# Binding a mixed polar and hydrophobic site on an imine deaminase

The site on reactive intermediate imine deaminase A homolog posed a problem of mixed chemistry. Acidic and hydrophobic side chains lay together along a helical stretch, beside strands and loops. A binder had to cover nonpolar surface without stripping charged groups of water and leaving them unpaired.

Target sequence: SQAVLVDRTMYISGQLGMDPASGELVAGGAKEQAKQVTDDLTVIIHELFVTVVKTTVLMADMKDFNDINEIYKQFFKCNFPARAAYQVAALPKGARVEIEAIAIKGPLQDASA

Starting antibody Fv: VH: QVQLVQSGAEVKKPGSSVKVSCKASGGSFRHSKISWVRQAPGQGLEWMGWILLRIGIPNYAQKFQGRVIITADESSNTAYMELNSLKSEDTAVYYCAKSERFPDPDDPIYGVRVIDIWGQGTMVTVSS VL: DIVLTQTPLSLPVSLGDQASISCRSSQSLLDEDGLIIYHWYLQKPGQSPKLLIYKVSNRASGVPDRFSGSGSGTDFTLKISRVEAEDLGVYFCSQEIRGESITFGAGTKLELK

Co-folded model of the target and the binder:
Amino acid sequence: SQAVLVDRTMYISGQLGMDPASGELVAGGAKEQAKQVTDDLTVIIHELFVTVVKTTVLMADMKDFNDINEIYKQFFKCNFPARAAYQVAALPKGARVEIEAIAIKGPLQDASA
Amino acid sequence: QVQLVQSGAEVKKPGSSVKVSCKASGGSFRHSKISWVRQAPGQGLEWMGWILLRIGIPNYAQKFQGRVIITADESSNTAYMELNSLKSEDTAVYYCAKSERFPDPDDPIYGVRVIDIWGQGTMVTVSS
Amino acid sequence: DIVLTQTPLSLPVSLGDQASISCRSSQSLLDEDGLIIYHWYLQKPGQSPKLLIYKVSNRASGVPDRFSGSGSGTDFTLKISRVEAEDLGVYFCSQEIRGESITFGAGTKLELK
Repeated sequence: SQAVLVDRTMYISGQLGMDPASGELVAGGAKEQAKQVTDDLTVIIHELFVTVVKTTVLMADMKDFNDINEIYKQFFKCNFPARAAYQVAALPKGARVEIEAIAIKGPLQDASA
Repeated sequence: QVQLVQSGAEVKKPGSSVKVSCKASGGSFRHSKISWVRQAPGQGLEWMGWILLRIGIPNYAQKFQGRVIITADESSNTAYMELNSLKSEDTAVYYCAKSERFPDPDDPIYGVRVIDIWGQGTMVTVSS
Repeated sequence: DIVLTQTPLSLPVSLGDQASISCRSSQSLLDEDGLIIYHWYLQKPGQSPKLLIYKVSNRASGVPDRFSGSGSGTDFTLKISRVEAEDLGVYFCSQEIRGESITFGAGTKLELK
């Protein structure tokens, strides 16, 4: 499962920059993969009407941080979720970035939403 | 061109369950949003629930909460709707329907998803 | 629970007539965030429903320009400027609450006198 819902809290599994048609990593590097990750999160947010409150950004190499962060900032322009970001030894399929998220589901009227 | 093909008609006894399948062809199923809608003979449309396939967590209409189970299998491009504890009032044509993205001036980047592609329907008859 | 009330339930016409079908939502609060959206579907005898108008006034692909939708708040209208034989059938309005639910009206049967 790509997510688990407990009460109104949705735990979204780490997303990799996979081409939805081919199932392979998108061409390019960390920036292109981050764009695909945020596009996939966009679908989740819009269709499930959830608010992301926490993210964890996993990187294969800290040298990619600025490129990944540029895409991240374009996606989370306001009401930023709490974030942890760090380098790991390896990511699945040789990915350059993985982003997992925690979101709140429902029509709750949070001040920051 | 995406097409939705549903399993064949079924005749069921009261108290039993039915599981209708809906197979997508001609496209990627991965980020699809699939709804189930039924129509009793001579009557209107009744939404039962939807599922966003990548996430696998369905939303159910309150009327069907506890009786309906909507699932999907990405590997076979197939969605399923199971309705339990069948009653004669559940006699209906059951449709699966896929939402598509349309242009939306209020959200020009994402657009809006609206039910667009419908399966052919599956008649389920509940009789003793 | 939200109820969509369509009027009339049956609309006898001659070919070439103008036709007007109304849909009223029981929800009394205005939607300022685009959370609540309205659509129109046509179901011809023996066929699956087909989308005509999405988000109040936008024609779906292939829908003739004799179909138009309008409305605001809780009151919505579908108009057909000149009814043709292919337009006969049952028209359903629908309301979608994003991330939650969909409701259909009871239908309006457009039929020959």

All structures and binding outcomes here came from computation, not measurement. Residues are numbered sequentially along each chain, not by an antibody convention.

## The CDR-H2 flank and the target helix

The first design changed heavy-chain asparagine 59 to tryptophan and was predicted to bind about as well as the start. In CDR-H2, the asparagine had only grazed target Lys105, whereas the indole rested against target Met10, Leu48 and Lys105. The extra packing brought no evident benefit, and the start remained the running best.

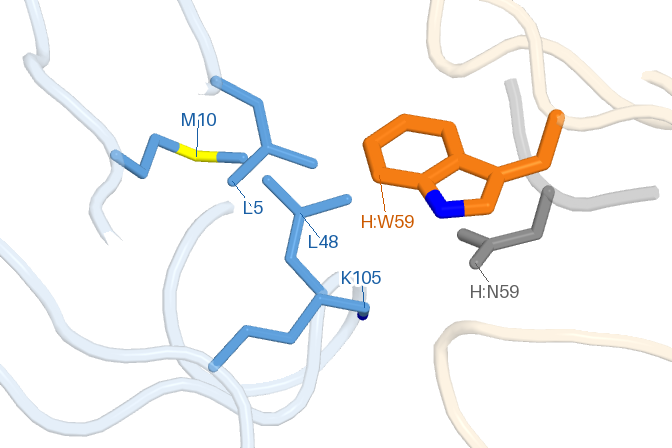
Heavy-chain asparagine 59 to tryptophan near target Met10, Leu48 and Lys105, with the old side chain gray, the new one orange and target residues blue. Throughout, dashed lines are the polar contacts of just the one model drawn; a bond that most other predictions lack is treated as absent in the text.

Swapping heavy-chain tyrosine 110 to glycine was computed to be unfavorable. This CDR-H3 tyrosine had lain across target Thr42, Val43, His46 and Glu47 and hydrogen-bonded to Glu47. Glycine scarcely reached His46, and heavy-chain Lys33 traded its salt bridge with Glu47 for packing and a hydrogen bond to that residue's backbone. Uncovering the helix probably explained the cost, and tyrosine stayed.

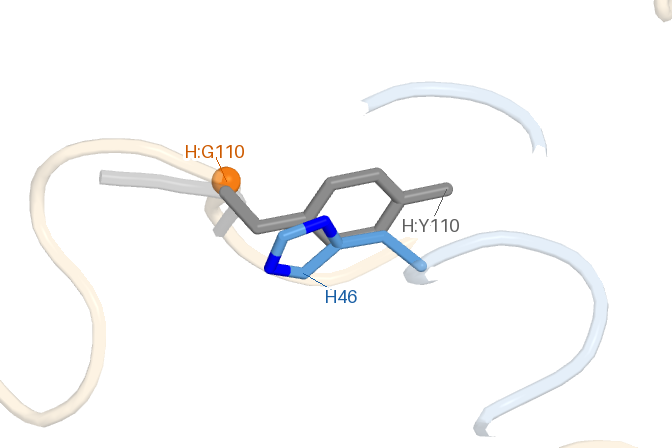
Heavy-chain tyrosine 110 to glycine beside target His46, with the old binder overlaid on the new pose.

A design combining heavy-chain lysine 33 to arginine with leucine 52 to histidine was predicted to bind worse. In CDR-H1, arginine kept the salt bridge to target Glu47 and added a hydrogen bond to its backbone. In CDR-H2, the more polar histidine still met Glu47 but lost leucine's contact with target Leu48. Heavy-chain Tyr110 also let go of Glu47, and heavy-chain Asp107 lost its hydrogen bond to target His46. Neither swap could be blamed alone, and both were dropped.

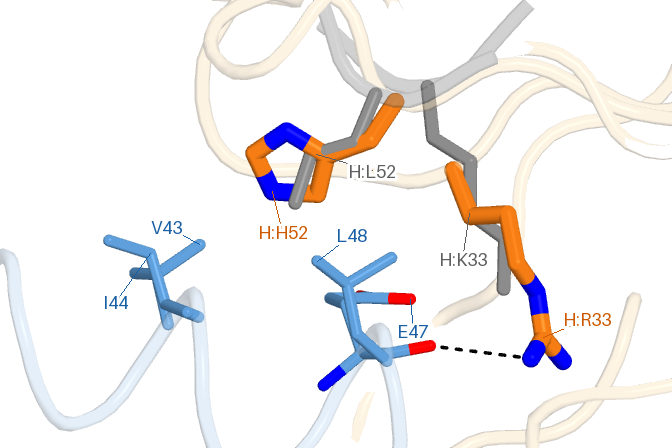
Heavy-chain lysine 33 to arginine and leucine 52 to histidine near target Glu47 and Leu48.

## The target strands and the CDR-H3 contacts

Changing heavy-chain isoleucine 57 to phenylalanine and tyrosine 110 to histidine left predicted binding about the same. In CDR-H2, isoleucine had touched only target Ala3, while phenylalanine also reached Leu5 and Met10 on the strands. Histidine retained packing against target Thr42 and His46 but gave up Val43 and Glu47. A gain in one place may have offset a loss in the other. The pair was not kept.

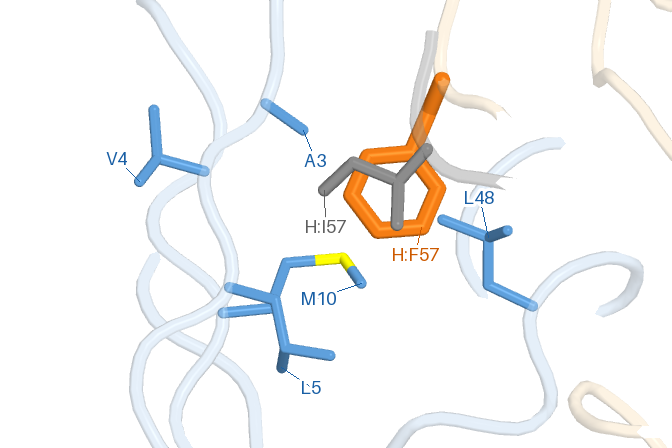
Heavy-chain isoleucine 57 to phenylalanine beside target Ala3, Leu5 and Met10.

Heavy-chain isoleucine 57 to methionine, paired with arginine 113 to leucine, was computed to be unfavorable. Methionine, like isoleucine, reached only target Ala3. In CDR-H3, leucine still lay against target Glu47, but heavy-chain Tyr110 lost its packing and hydrogen bond there. Removing a positive charge beside a carboxylate plausibly hurt, although that swap was never isolated. Both were discarded.

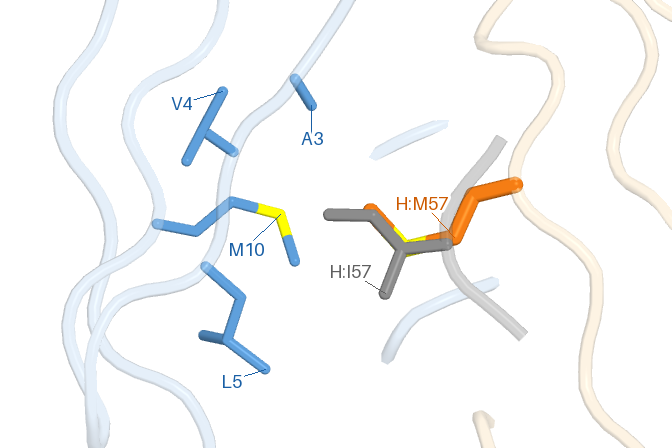
Heavy-chain isoleucine 57 to methionine near target Ala3, Leu5 and Met10.

## CDR-H1 and CDR-H2 around target Asp40

The swap of heavy-chain histidine 31 to valine was computed to be roughly neutral. A hydrogen bond from CDR-H1 to target Asp40 gave way to packing against Asp40 and Val43. Heavy-chain Lys33 and Arg113 gained contacts with target Glu47 and His46, respectively, while heavy-chain Tyr110 and Asp107 lost their bonds to those residues. These exchanges apparently balanced, and the running best was unchanged.

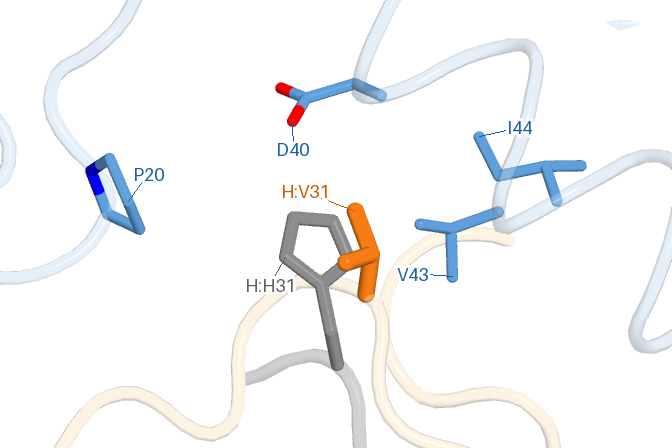
Heavy-chain histidine 31 to valine beside target Asp40 and Val43.

With heavy-chain arginine 30 to lysine and leucine 52 to arginine, the design was predicted to bind far worse. Originally, Arg30 had rested on target Pro20, and Leu52 on target Glu47 and Leu48. The altered antibody could not be placed reliably, so no new contacts could explain the result. Forcing a long, charged side chain into leucine's place was one possible cause. Neither swap was retained.

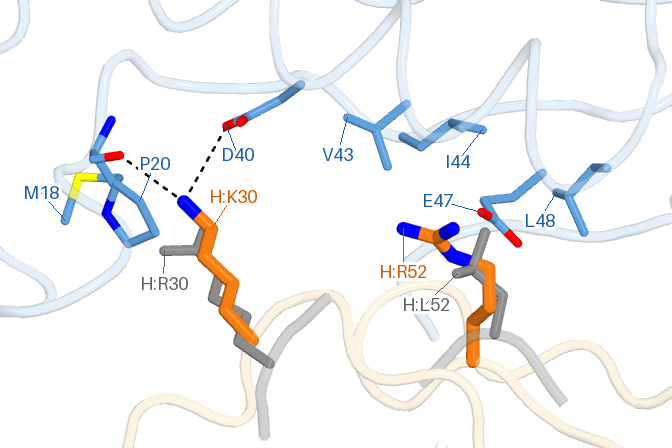
Heavy-chain arginine 30 to lysine and leucine 52 to arginine, with target Pro20, Glu47 and Leu48.

Changing heavy-chain arginine 54 to isoleucine was computed to be favorable. This CDR-H2 arginine had hydrogen-bonded to Gln15 in a target loop, whereas isoleucine settled against Asp40 and Ile44 on the target helix. Compact hydrophobic packing was probably worth more here than a polar bond made by a flexible side chain in competition with water. This design became the running best.

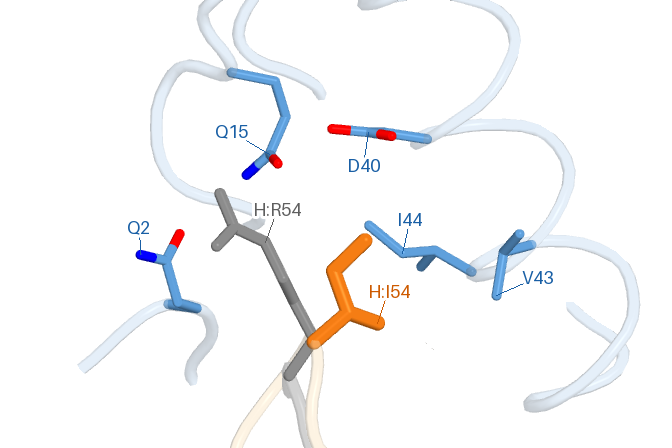
Heavy-chain arginine 54 to isoleucine among target Gln15, Asp40 and Ile44.

## CDR-H3 around target His46

With Ile54 now in the heavy chain, a design changing heavy-chain tyrosine 110 to histidine was predicted to bind worse. Histidine touched and hydrogen-bonded to target His46 but abandoned Thr42, Val43 and Glu47, and heavy-chain Asp107 lost its own bond to His46. The smaller ring seemed unable to span the same stretch of helix, so the swap was dropped.

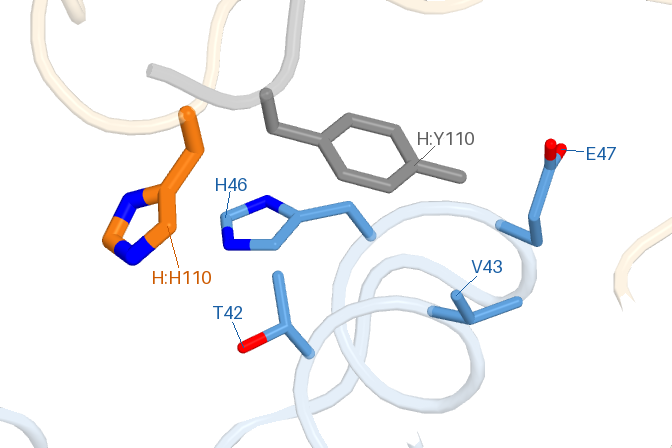
Heavy-chain tyrosine 110 to histidine near target Thr42, Val43, His46 and Glu47.

Together, heavy-chain leucine 52 to isoleucine and tyrosine 110 to methionine were computed to be strongly unfavorable. Isoleucine preserved the contacts with target Glu47 and Leu48, but methionine covered only target Thr42 and His46. Heavy-chain Ile55 shifted from target Ala3 to Leu48. New hydrogen bonds to His46, from light-chain Arg98 and the heavy-chain Gly111 backbone, did not compensate. Losing tyrosine's ring and hydroxyl was a likely cause, though altered branching at position 52 may have contributed. Neither swap went forward.

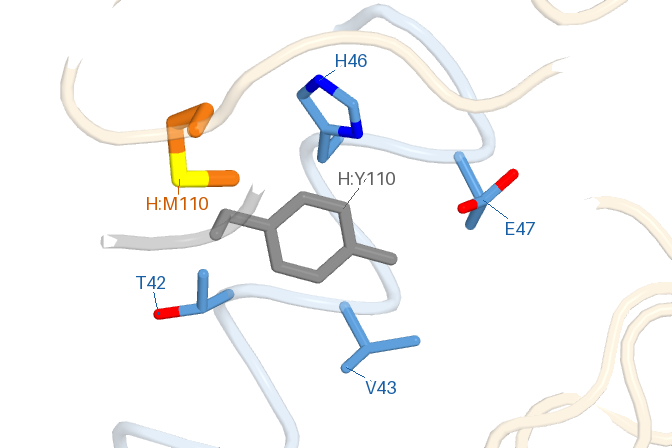
Heavy-chain tyrosine 110 to methionine beside target Thr42, Val43, His46 and Glu47.

The design carrying heavy-chain aspartate 107 to glutamine and tyrosine 110 to threonine was predicted to bind much worse. Aspartate had hydrogen-bonded to target His46, but glutamine found no lasting partner. Threonine touched and hydrogen-bonded to His46 alone. Although heavy-chain Lys33 and Ile55 gained some packing, it apparently could not replace what CDR-H3 had lost, and the running best stood.

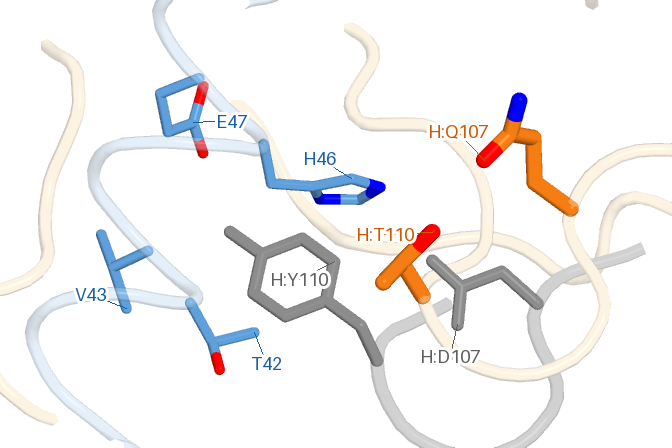
Heavy-chain aspartate 107 to glutamine and tyrosine 110 to threonine near target His46 and Glu47.

## From the strand edge across the helix

Swapping heavy-chain isoleucine 55 to valine and isoleucine 57 to phenylalanine gave a design predicted to bind better. Valine kept the contacts with target Ala3 and Ile44 and added packing and a backbone-to-backbone hydrogen bond with target Gln2. Phenylalanine extended beyond Ala3 to target Leu5, Met10 and Leu48. The smaller valine may have let CDR-H2 approach more closely while the ring covered a hydrophobic patch. Their contributions were not separated, and both entered the running best.

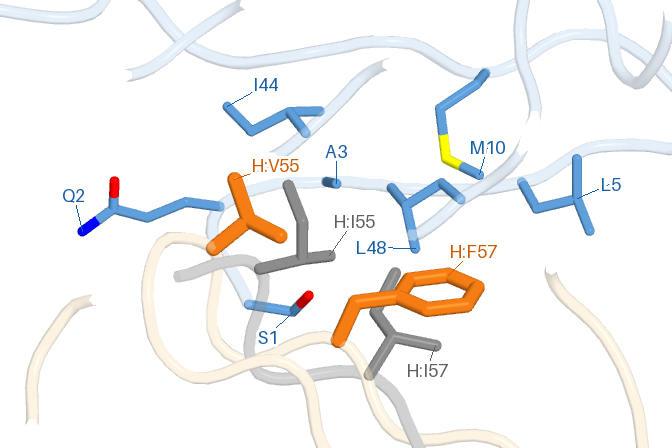
Heavy-chain isoleucine 55 to valine and isoleucine 57 to phenylalanine among target Gln2, Ala3, Leu5, Met10 and Leu48.

Heavy-chain histidine 31 to threonine, together with light-chain arginine 98 to valine, made little difference to computed binding. In the running best, histidine had contacted target Pro20, Val43 and Asp40, but threonine kept only Pro20. In CDR-L3, arginine had leaned on target Phe49, which valine merely brushed. Heavy-chain Arg30 gained contacts with target Met18, perhaps compensating, while heavy-chain Phe57 slipped off target Leu48. The swaps were not adopted.

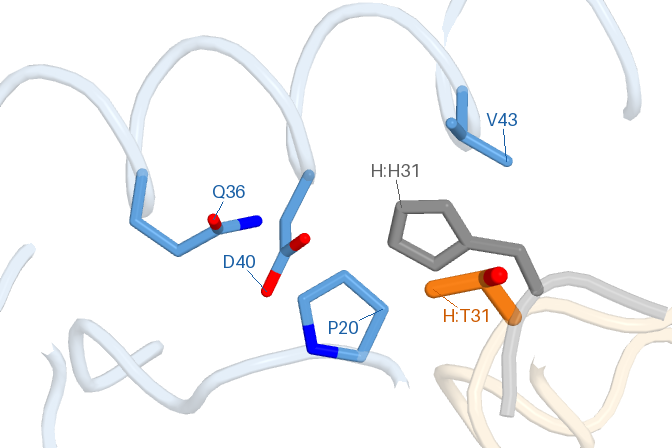
Heavy-chain histidine 31 to threonine near target Pro20, Asp40 and Val43.

Against this running best, heavy-chain tyrosine 110 to histidine was computed to be unfavorable. Its contacts again shrank to target His46, and heavy-chain Asp107 again lost its hydrogen bond there. Added contacts from heavy-chain Lys33 to target Glu47 and from light-chain Glu100 to target Lys105 apparently did not make up the difference. Tyrosine was retained.

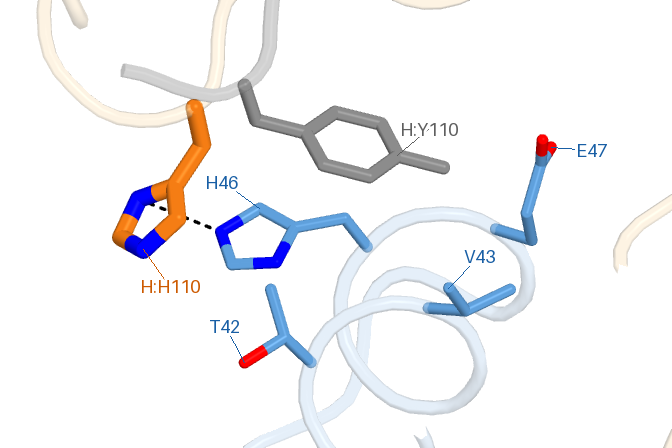
Heavy-chain tyrosine 110 to histidine alongside target Thr42, Val43, His46 and Glu47.

## The whole interface

The best design overall carried heavy-chain arginine 54 to isoleucine, isoleucine 55 to valine and isoleucine 57 to phenylalanine, all in CDR-H2. It was predicted to bind far better than the start, with a confidently modelled interface.

Final sequence: VH: QVQLVQSGAEVKKPGSSVKVSCKASGGSFRHSKISWVRQAPGQGLEWMGWILLIVGFPNYAQKFQGRVIITADESSNTAYMELNSLKSEDTAVYYCAKSERFPDPDDPIYGVRVIDIWGQGTMVTVSS VL: DIVLTQTPLSLPVSLGDQASISCRSSQSLLDEDGLIIYHWYLQKPGQSPKLLIYKVSNRASGVPDRFSGSGSGTDFTLKISRVEAEDLGVYFCSQEIRGESITFGAGTKLELK

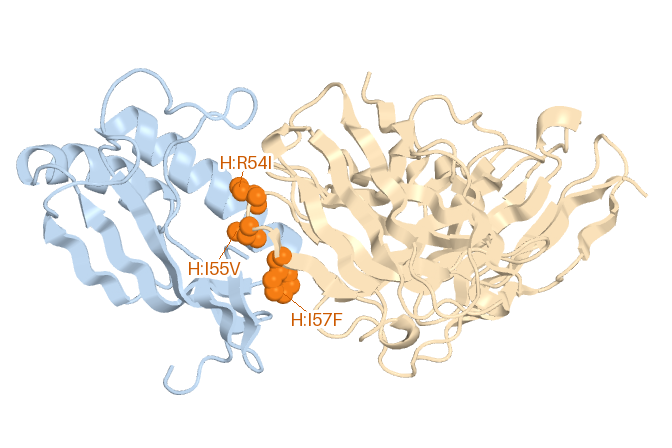
The final complex, with the target pale blue, the binder pale orange and side chains differing from the start as orange spheres.

The predictions favored a hydrophobic CDR-H2, with compact branched side chains at heavy-chain positions 54 and 55 near target Ile44, an aromatic ring at 57 over the strands, and Trp50 and Leu52 retained against target Leu48. Along the helix they favored heavy-chain tyrosine 110, which combined broad packing with a hydrogen bond. The target's acids kept positive partners: heavy-chain Arg30 for Asp40, and heavy-chain Lys33 and Arg113 for Glu47.

Heavy-chain positions 31 and 59 tolerated the swaps tried without predicted gain. The predictions argued most clearly against replacing tyrosine 110 and, more tentatively because those swaps came in pairs, against polar or charged residues at heavy-chain position 52 or removing the charge at 113.